Side-chain changes in a nanobody against biotin carboxyl carrier protein

An arginine stood out at this site, a positive charge on a strand beside a patch of leucine, valine and proline and a glycine-rich loop. The target was the bacterial biotin carboxyl carrier protein of acetyl-CoA carboxylase, and the binder was a nanobody. All structures and binding outcomes here were computed, and none was measured.

Target sequence: MGQTAAGAAPPDTTGVSAPGGPAPMQQAAGTNGGFDVLAPMVGTFYAAPSPGAPPFVAVGQRVAEGDVLCILEAMKLMNEVASEVSGVIRAVLVTDGSAVEYGQPLFVIDLNSA

Starting nanobody: DVQLQESGGGLVQAGGSLRLSCAASGSTDSFIYLGWWRQAPGKEREFVARIIEGEDTGLADSVKGRFTISIDSAENTLALQMNRLKPEDTAVYYCFANDGDPYWGQGTQVTVSS

Here is the predicted structure of the unmutated complex.
Amino acid sequence: MGQTAAGAAPPDTTGVSAPGGPAPMQQAAGTNGGFDVLAPMVGTFYAAPSPGAPPFVAVGQRVAEGDVLCILEAMKLMNEVASEVSGVIRAVLVTDGSAVEYGQPLFVIDLNSA
Amino acid sequence: DVQLQESGGGLVQAGGSLRLSCAASGSTDSFIYLGWWRQAPGKEREFVARIIEGEDTGLADSVKGRFTISIDSAENTLALQMNRLKPEDTAVYYCFANDGDPYWGQGTQVTVSS
Repeated sequence: MGQTAAGAAPPDTTGVSAPGGPAPMQQAAGTNGGFDVLAPMVGTFYAAPSPGAPPFVAVGQRVAEGDVLCILEAMKLMNEVASEVSGVIRAVLVTDGSAVEYGQPLFVIDLNSA
Repeated sequence: DVQLQESGGGLVQAGGSLRLSCAASGSTDSFIYLGWWRQAPGKEREFVARIIEGEDTGLADSVKGRFTISIDSAENTLALQMNRLKPEDTAVYYCFANDGDPYWGQGTQVTVSS
């Protein structure tokens, strides 16, 4: 696991808004508290604010509502994806620099807290 | 590397049932995230159901109470039981698996006639 906690090396998040996009961006918690963060758009997934920077989040890291989880780049625009829930990152489902499709799961957040 | 093959689609009357299966070339126990998405003509692919680590199930609101997702470890398959089918359930249904990398199946057509 990475050694960096969320908040230890976050990007400048001033002016970040949660993606208030289409309905498939998020869904209700599963039977064991897993909350899926789905891609609100087609794009390229970046786990960190810039090359060489620490990732926004890592598995096992606690996040709060509004914390930036990743960037999706589309048409040269960088779109920050923020959590709409508080919990612990349970899984990261995309490799840095990879393309994602609309509605593809990006993260699972554990609402039961670790 | 991983191969996913859906089966069980077809034509059924409204109110009927179908059971979809997805066979994986690797063990289903290897995947942290398994699920079903669907895509109707002219629409975006949308989430239907998923299981995280074989235990945490989640369903889209539109299918709760009608669809059930499960893993048959003996057959090494992911299944989707679809009951009380409606015309709006008509779509190509895709199997999705993730072991750190995403894999999509080729899709199976489900058509629900009124």

Residues were numbered sequentially along each chain, without an antibody numbering scheme. In the starting model, the binder's CDR1 lay against the target's Leu93 and Pro105, CDR2 met Arg90 and the loop from Gly30 to Gly33, and CDR3 reached Leu93 and Pro105. Each design was built on the parent sequence, meaning the best one so far, and compared with it.

Under F96Y, the predicted affinity hardly moved. The binder's Phe96, in CDR3, rested against the target's Pro105, and tyrosine did the same. Either ring could cover the proline, and the added hydroxyl found no target partner. Phe96 stayed.

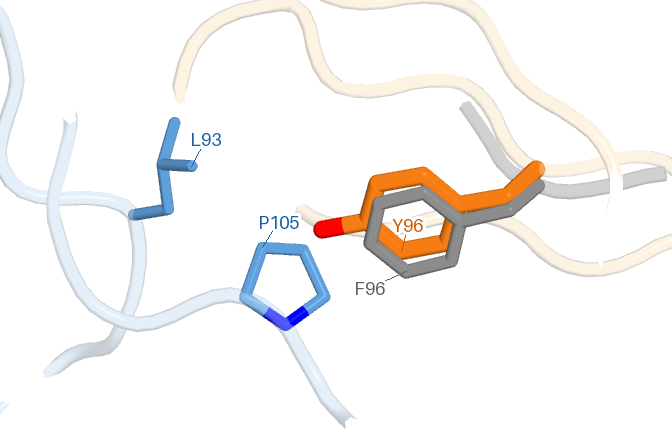
F96Y near the target's Leu93 and Pro105, with the old side chain in gray, the new one in orange and target residues in blue. Each close-up shows one of several predicted models, with close polar atoms joined by dashes; the description keeps to bonds found in a majority of the models.

The D56T variant's predicted affinity sank below that of the parent sequence. Asp56, in CDR2, had hydrogen-bonded to the target backbone from Thr31 to Gly34 and formed a salt bridge with Arg90. Threonine only grazed Arg90. The binder shifted, making new contacts elsewhere but losing the backbone bonds from its Thr57 to the target's Thr31. A lone hydroxyl seemed a poor substitute for a carboxylate in holding this loop, and the change was dropped.

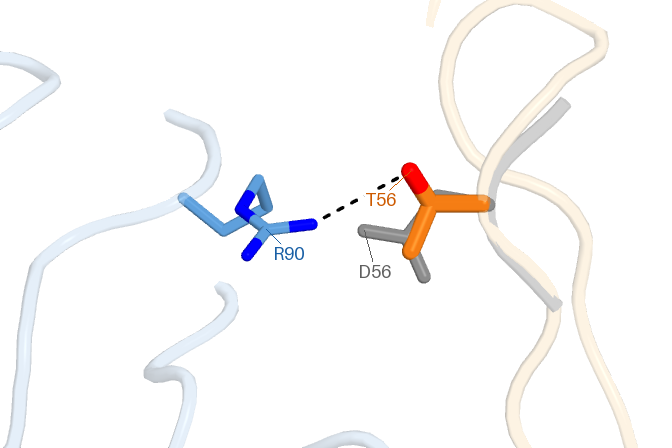
D56T beside the target's Arg90, with the old binder laid onto the new pose.

The Y33R variant's modelled binding fell far short of the parent sequence. Tyr33, in CDR1, hydrogen-bonded to the target's Asp36 and lay against Leu93, Pro105 and Val108. With arginine, no reliable complex emerged. Arginine could in principle pair with Asp36, but a flexible, charged chain probably could not replace a ring among those nonpolar neighbours.

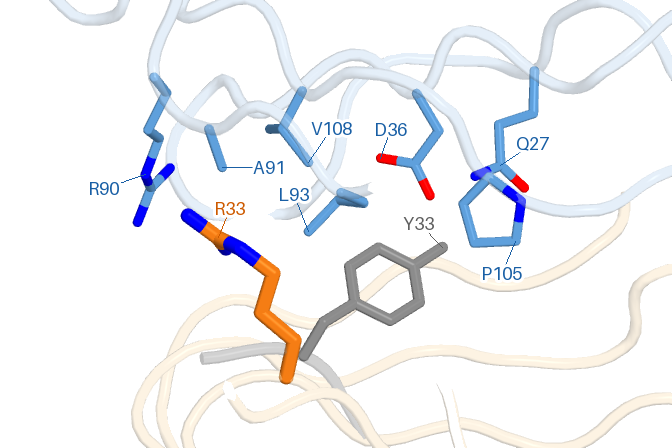
Y33R laid onto the earlier pose, near the target's Asp36, Arg90, Leu93, Pro105 and Val108.

By the model's reckoning, the N98S variant was a far stronger binder than the parent sequence. Asn98, in CDR3, touched the target's Leu93 and hydrogen-bonded to its backbone, and serine did both as well. The gains came further along CDR3, where Gly100 formed backbone-to-backbone bonds with the target's Val94 and Thr95, and Pro102 settled against Val94. The smaller side chain may have let the loop lie closer, outweighing contacts lost by the binder's Phe47 and Thr57. N98S was carried forward.

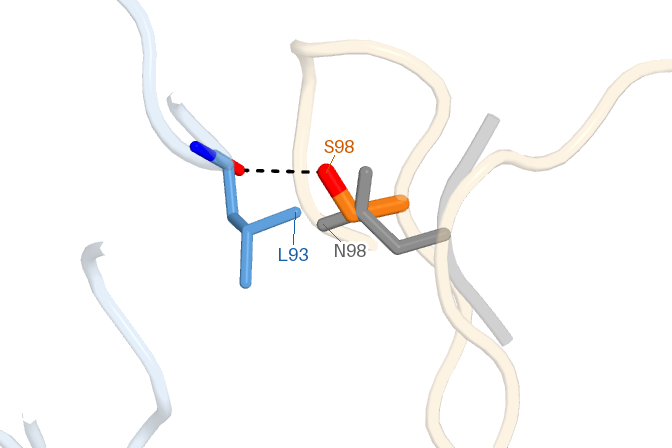
N98S beside the target's Leu93.

With Y33S included, the binder was expected to underperform the parent sequence by a wide margin. No dependable pose was found. Serine retained a hydroxyl, but was probably too short to reach the target's Asp36 or to cover Leu93, Pro105 and Val108 as tyrosine had.

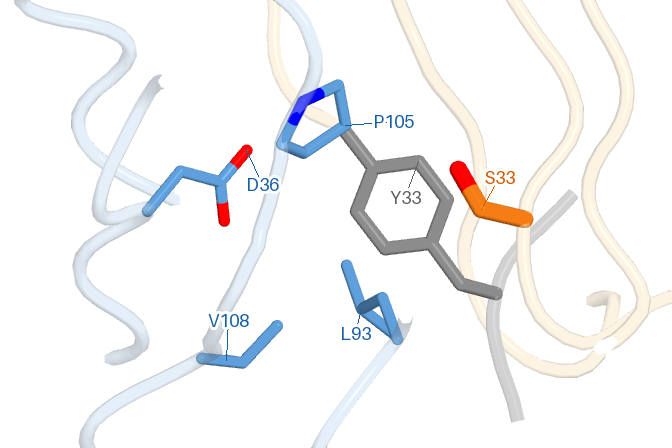
Y33S among the target's Asp36, Leu93, Pro105 and Val108.

Checked in silico, Y33F+S98R looked like a major downgrade in binding. The model could not place this binder with confidence. Phenylalanine lacked the hydroxyl for the bond to the target's Asp36, while arginine put a long, charged chain where serine had fitted against Leu93. Either could have been responsible, so the design did not show whether the ring alone would suffice at position 33. Neither change was kept.

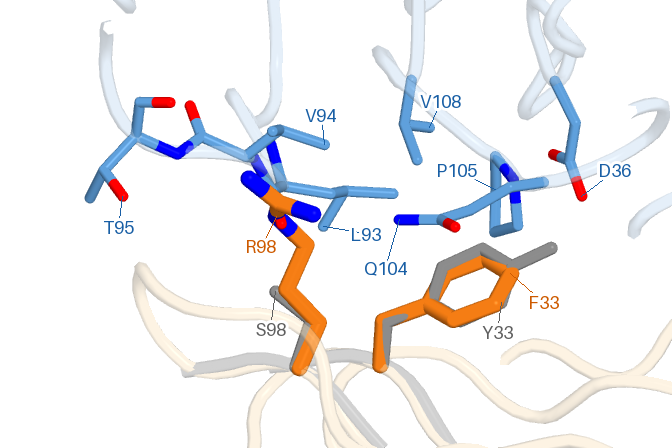
Y33F+S98R laid onto the earlier pose, near the target's Asp36, Leu93, Val94, Pro105 and Val108.

Under E53D, the computed affinity stayed about where it was. Glu53, in CDR2, formed a salt bridge with the target's Arg90, and the shorter aspartate preserved it. The long arginine could apparently meet either acid. Glu53 was retained.

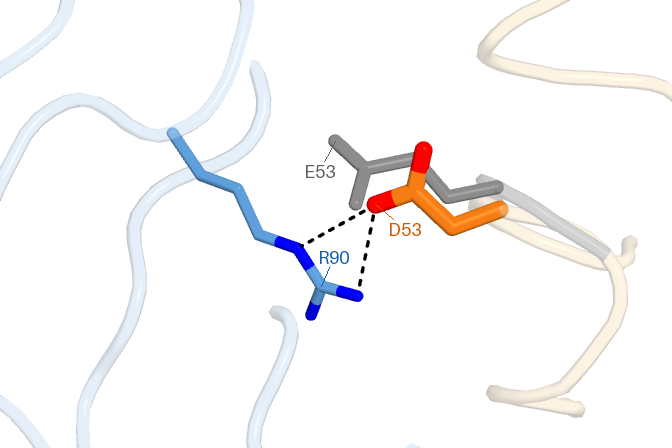
E53D beside the target's Arg90.

The D56R variant's predicted affinity dropped below that of the parent sequence. Aspartate's bonds to the backbone of the target's Thr31, Asn32 and Gly34 disappeared, and a positive charge now sat close to Arg90. The new arginine found a salt bridge with the target's Asp110, but the binder's Arg50 lost its bond to Gly34. The new pairing apparently could not make up for the lost loop bonds and the likely repulsion.

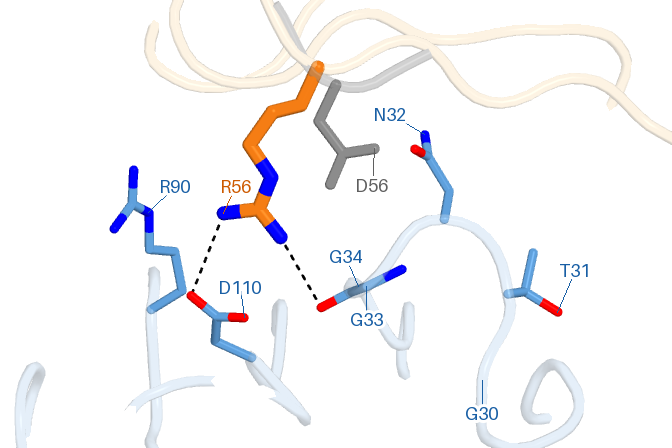
D56R near the target's Gly30 to Gly34, Arg90 and Asp110.

The I52V variant's modelled binding paralleled that of the parent sequence. Ile52, in CDR2, leaned on the target's Val108. Valine kept that contact and also touched Arg90, so the position seemed to tolerate a slightly smaller nonpolar group without benefiting from it. The change was not adopted.

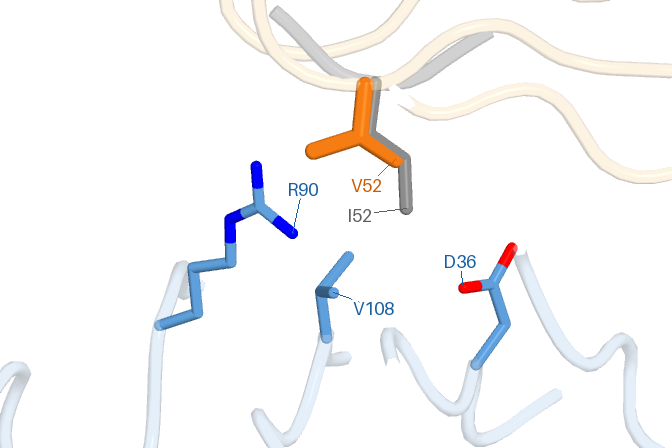
I52V near the target's Asp36, Arg90 and Val108.

By the model's reckoning, the S98K variant was a far weaker binder than the parent sequence. Serine's close fit against the target's Leu93 gave way to no trustworthy pose at all. Here the change stood alone, which suggested that a long, positive side chain at position 98 was enough to disrupt the interface, whether through bulk or charge.

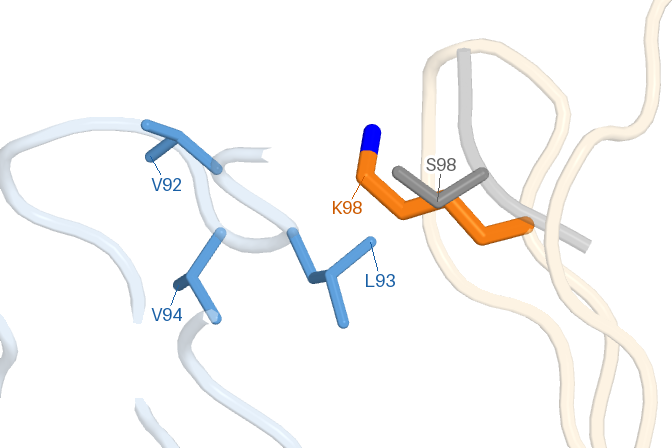
S98K beside the target's Val92, Leu93 and Val94.

With D56L included, the binder was predicted to trail the parent sequence badly. Leucine resembled aspartate in shape but could not accept hydrogen bonds, and it only brushed the target's Asn32 and Arg90. The pose moved, and the binder's Trp37, Gly100 and Trp104 lost their bonds to the target's Gly103, Val94 and Gln104, respectively. Releasing the loop seemed to unsettle distant parts of the interface.

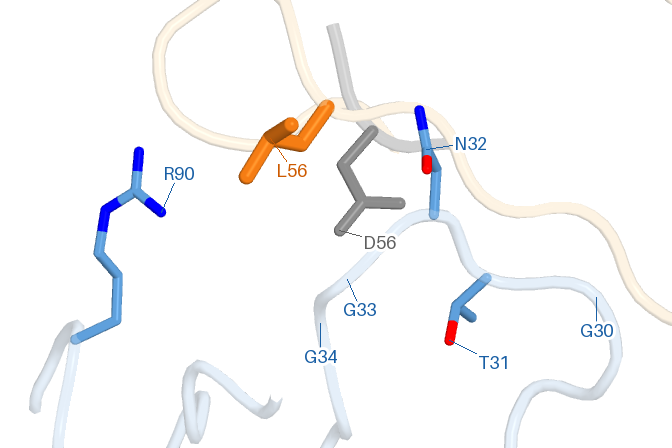
D56L near the target's Gly30 to Gly34 and Arg90.

Checked in silico, D56I+G100M looked like a steep downgrade in binding. Isoleucine lay against the target's Asn32 and Arg90 but made none of aspartate's polar contacts. In CDR3, Met100 kept backbone bonding to the target's Thr95 but lost glycine's bond to Val94. The binder shifted, and its Trp37 and Trp104 again lost their hydrogen bonds. The result matched the other replacements of Asp56, so the effect of methionine remained unknown. Both changes were discarded.

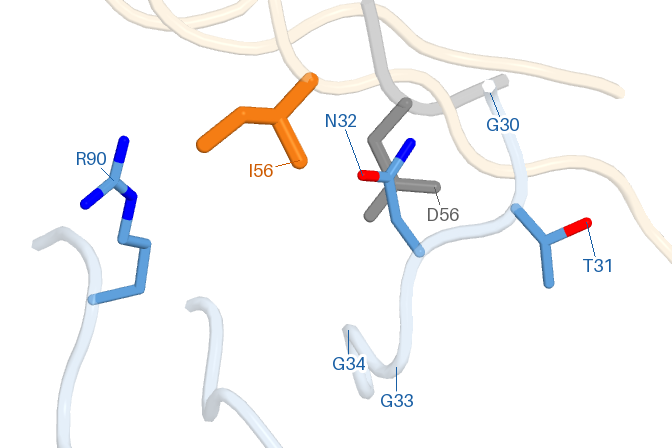
D56I, from D56I+G100M, near the target's Gly30 to Gly34 and Arg90.

Under G58Q, the predicted affinity moved sharply downward. Gly58, in CDR2, had scarcely reached the target's Ala29, whereas glutamine pressed against Gly33. The pose changed, costing the hydrogen bonds from the binder's Trp37, Arg50 and Trp104 to the target's Gly103, Gly34 and Gln104. Glycine had probably been useful for the room it left beside the target's loop.

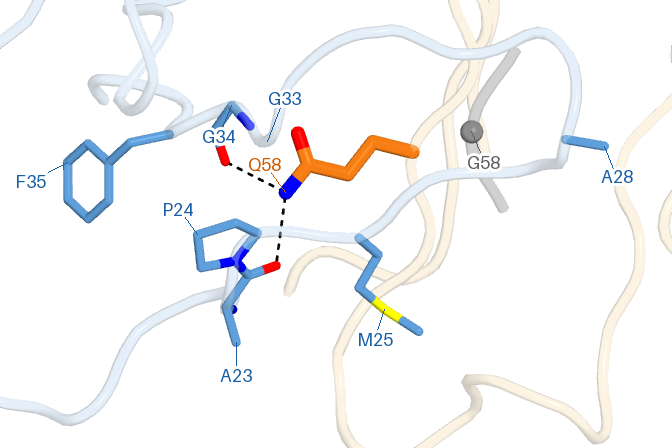
G58Q near the target's Met25, Ala28, Gly33, Gly34 and Phe35.

The D99N+P102A variant's predicted affinity rose above that of the parent sequence. Both changes lay in CDR3. Neither aspartate nor asparagine at position 99 held a steady target contact, and Ala102 gave up proline's contact with the target's Val94, only skimming Leu93 and Gln104. The binder's Ile32 gained contact with Leu93, while Gly100 lost its bond to Val94. These contacts did not readily explain the improvement, and neither change could be credited alone. Both were carried forward.

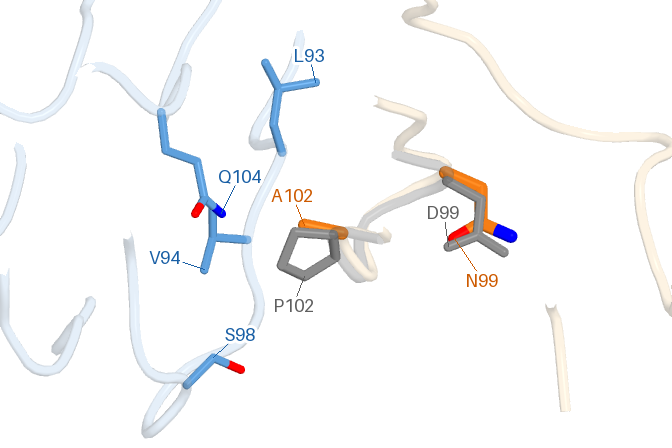
D99N+P102A near the target's Leu93, Val94 and Gln104.

The I52F variant's modelled binding outperformed the parent sequence. Isoleucine had touched only the target's Val108, whereas phenylalanine spread across Arg90, Ala91 and Val108. The binder's Glu53 also came to rest against Arg90, and Gly100 regained its bond to the target's Val94. Since valine had reached Arg90 without benefit, the broader ring probably helped by filling more of this patch. Asp56 lost its salt bridge with Arg90, suggesting that its loop bonds were the more important part of its role. I52F was kept.

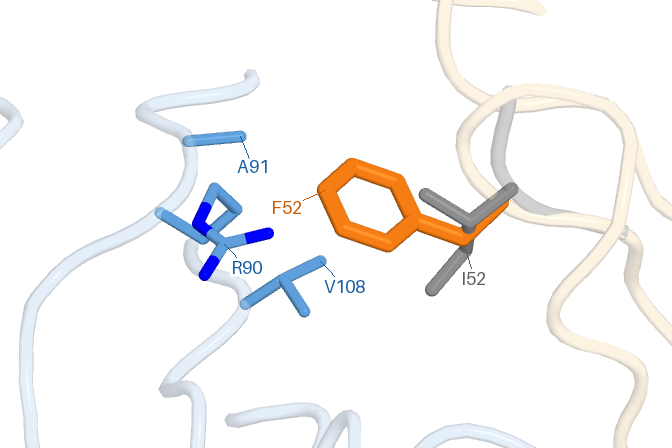
I52F against the target's Arg90, Ala91 and Val108, with the old binder laid onto the new pose.

By the model's reckoning, the Y33N variant was a much weaker binder than the parent sequence. It yielded no credible pose. Asparagine could form hydrogen bonds but, like serine and arginine, probably could not both engage the target's Asp36 and cover Leu93, Pro105 and Val108. Tyr33 stayed.

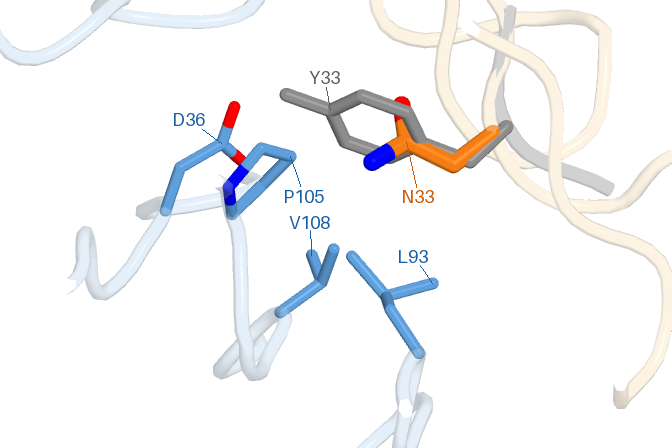
Y33N laid onto the earlier pose, among the target's Asp36, Leu93, Pro105 and Val108.

The best design overall carried I52F+N98S+D99N+P102A. It was predicted to bind far better than the starting nanobody, with a confidently modelled interface.

Final nanobody: DVQLQESGGGLVQAGGSLRLSCAASGSTDSFIYLGWWRQAPGKEREFVARIFEGEDTGLADSVKGRFTISIDSAENTLALQMNRLKPEDTAVYYCFASNGDAYWGQGTQVTVSS

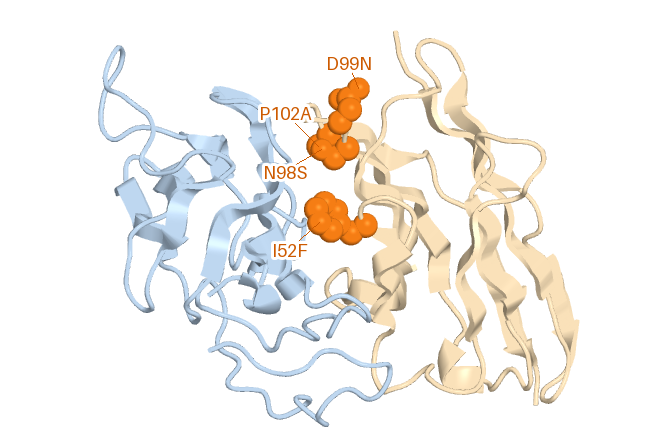
The final complex, with the target in pale blue, the binder in pale orange and the side chains that differ from the start as orange spheres.

The predictions favored tyrosine at binder position 33, bonded to the target's Asp36 with its ring against Leu93, Pro105 and Val108, and aspartate at 56 to hold the backbone of Thr31, Asn32 and Gly34. They preferred a small polar residue at 98, with CDR3 bonding to the backbone of the target's Leu93 to Thr95, and phenylalanine at 52 across Arg90, Ala91 and Val108. Either acid served at 53, and either phenylalanine or tyrosine at 96. Asn99 and Ala102 were favored only as a pair. The binder's Trp37, Arg50 and Trp104 supplied further hydrogen bonds but were never varied. The predictions argued against removing the ring at 33, replacing the carboxylate at 56, putting a long, positive side chain at 98, or crowding the space left by Gly58.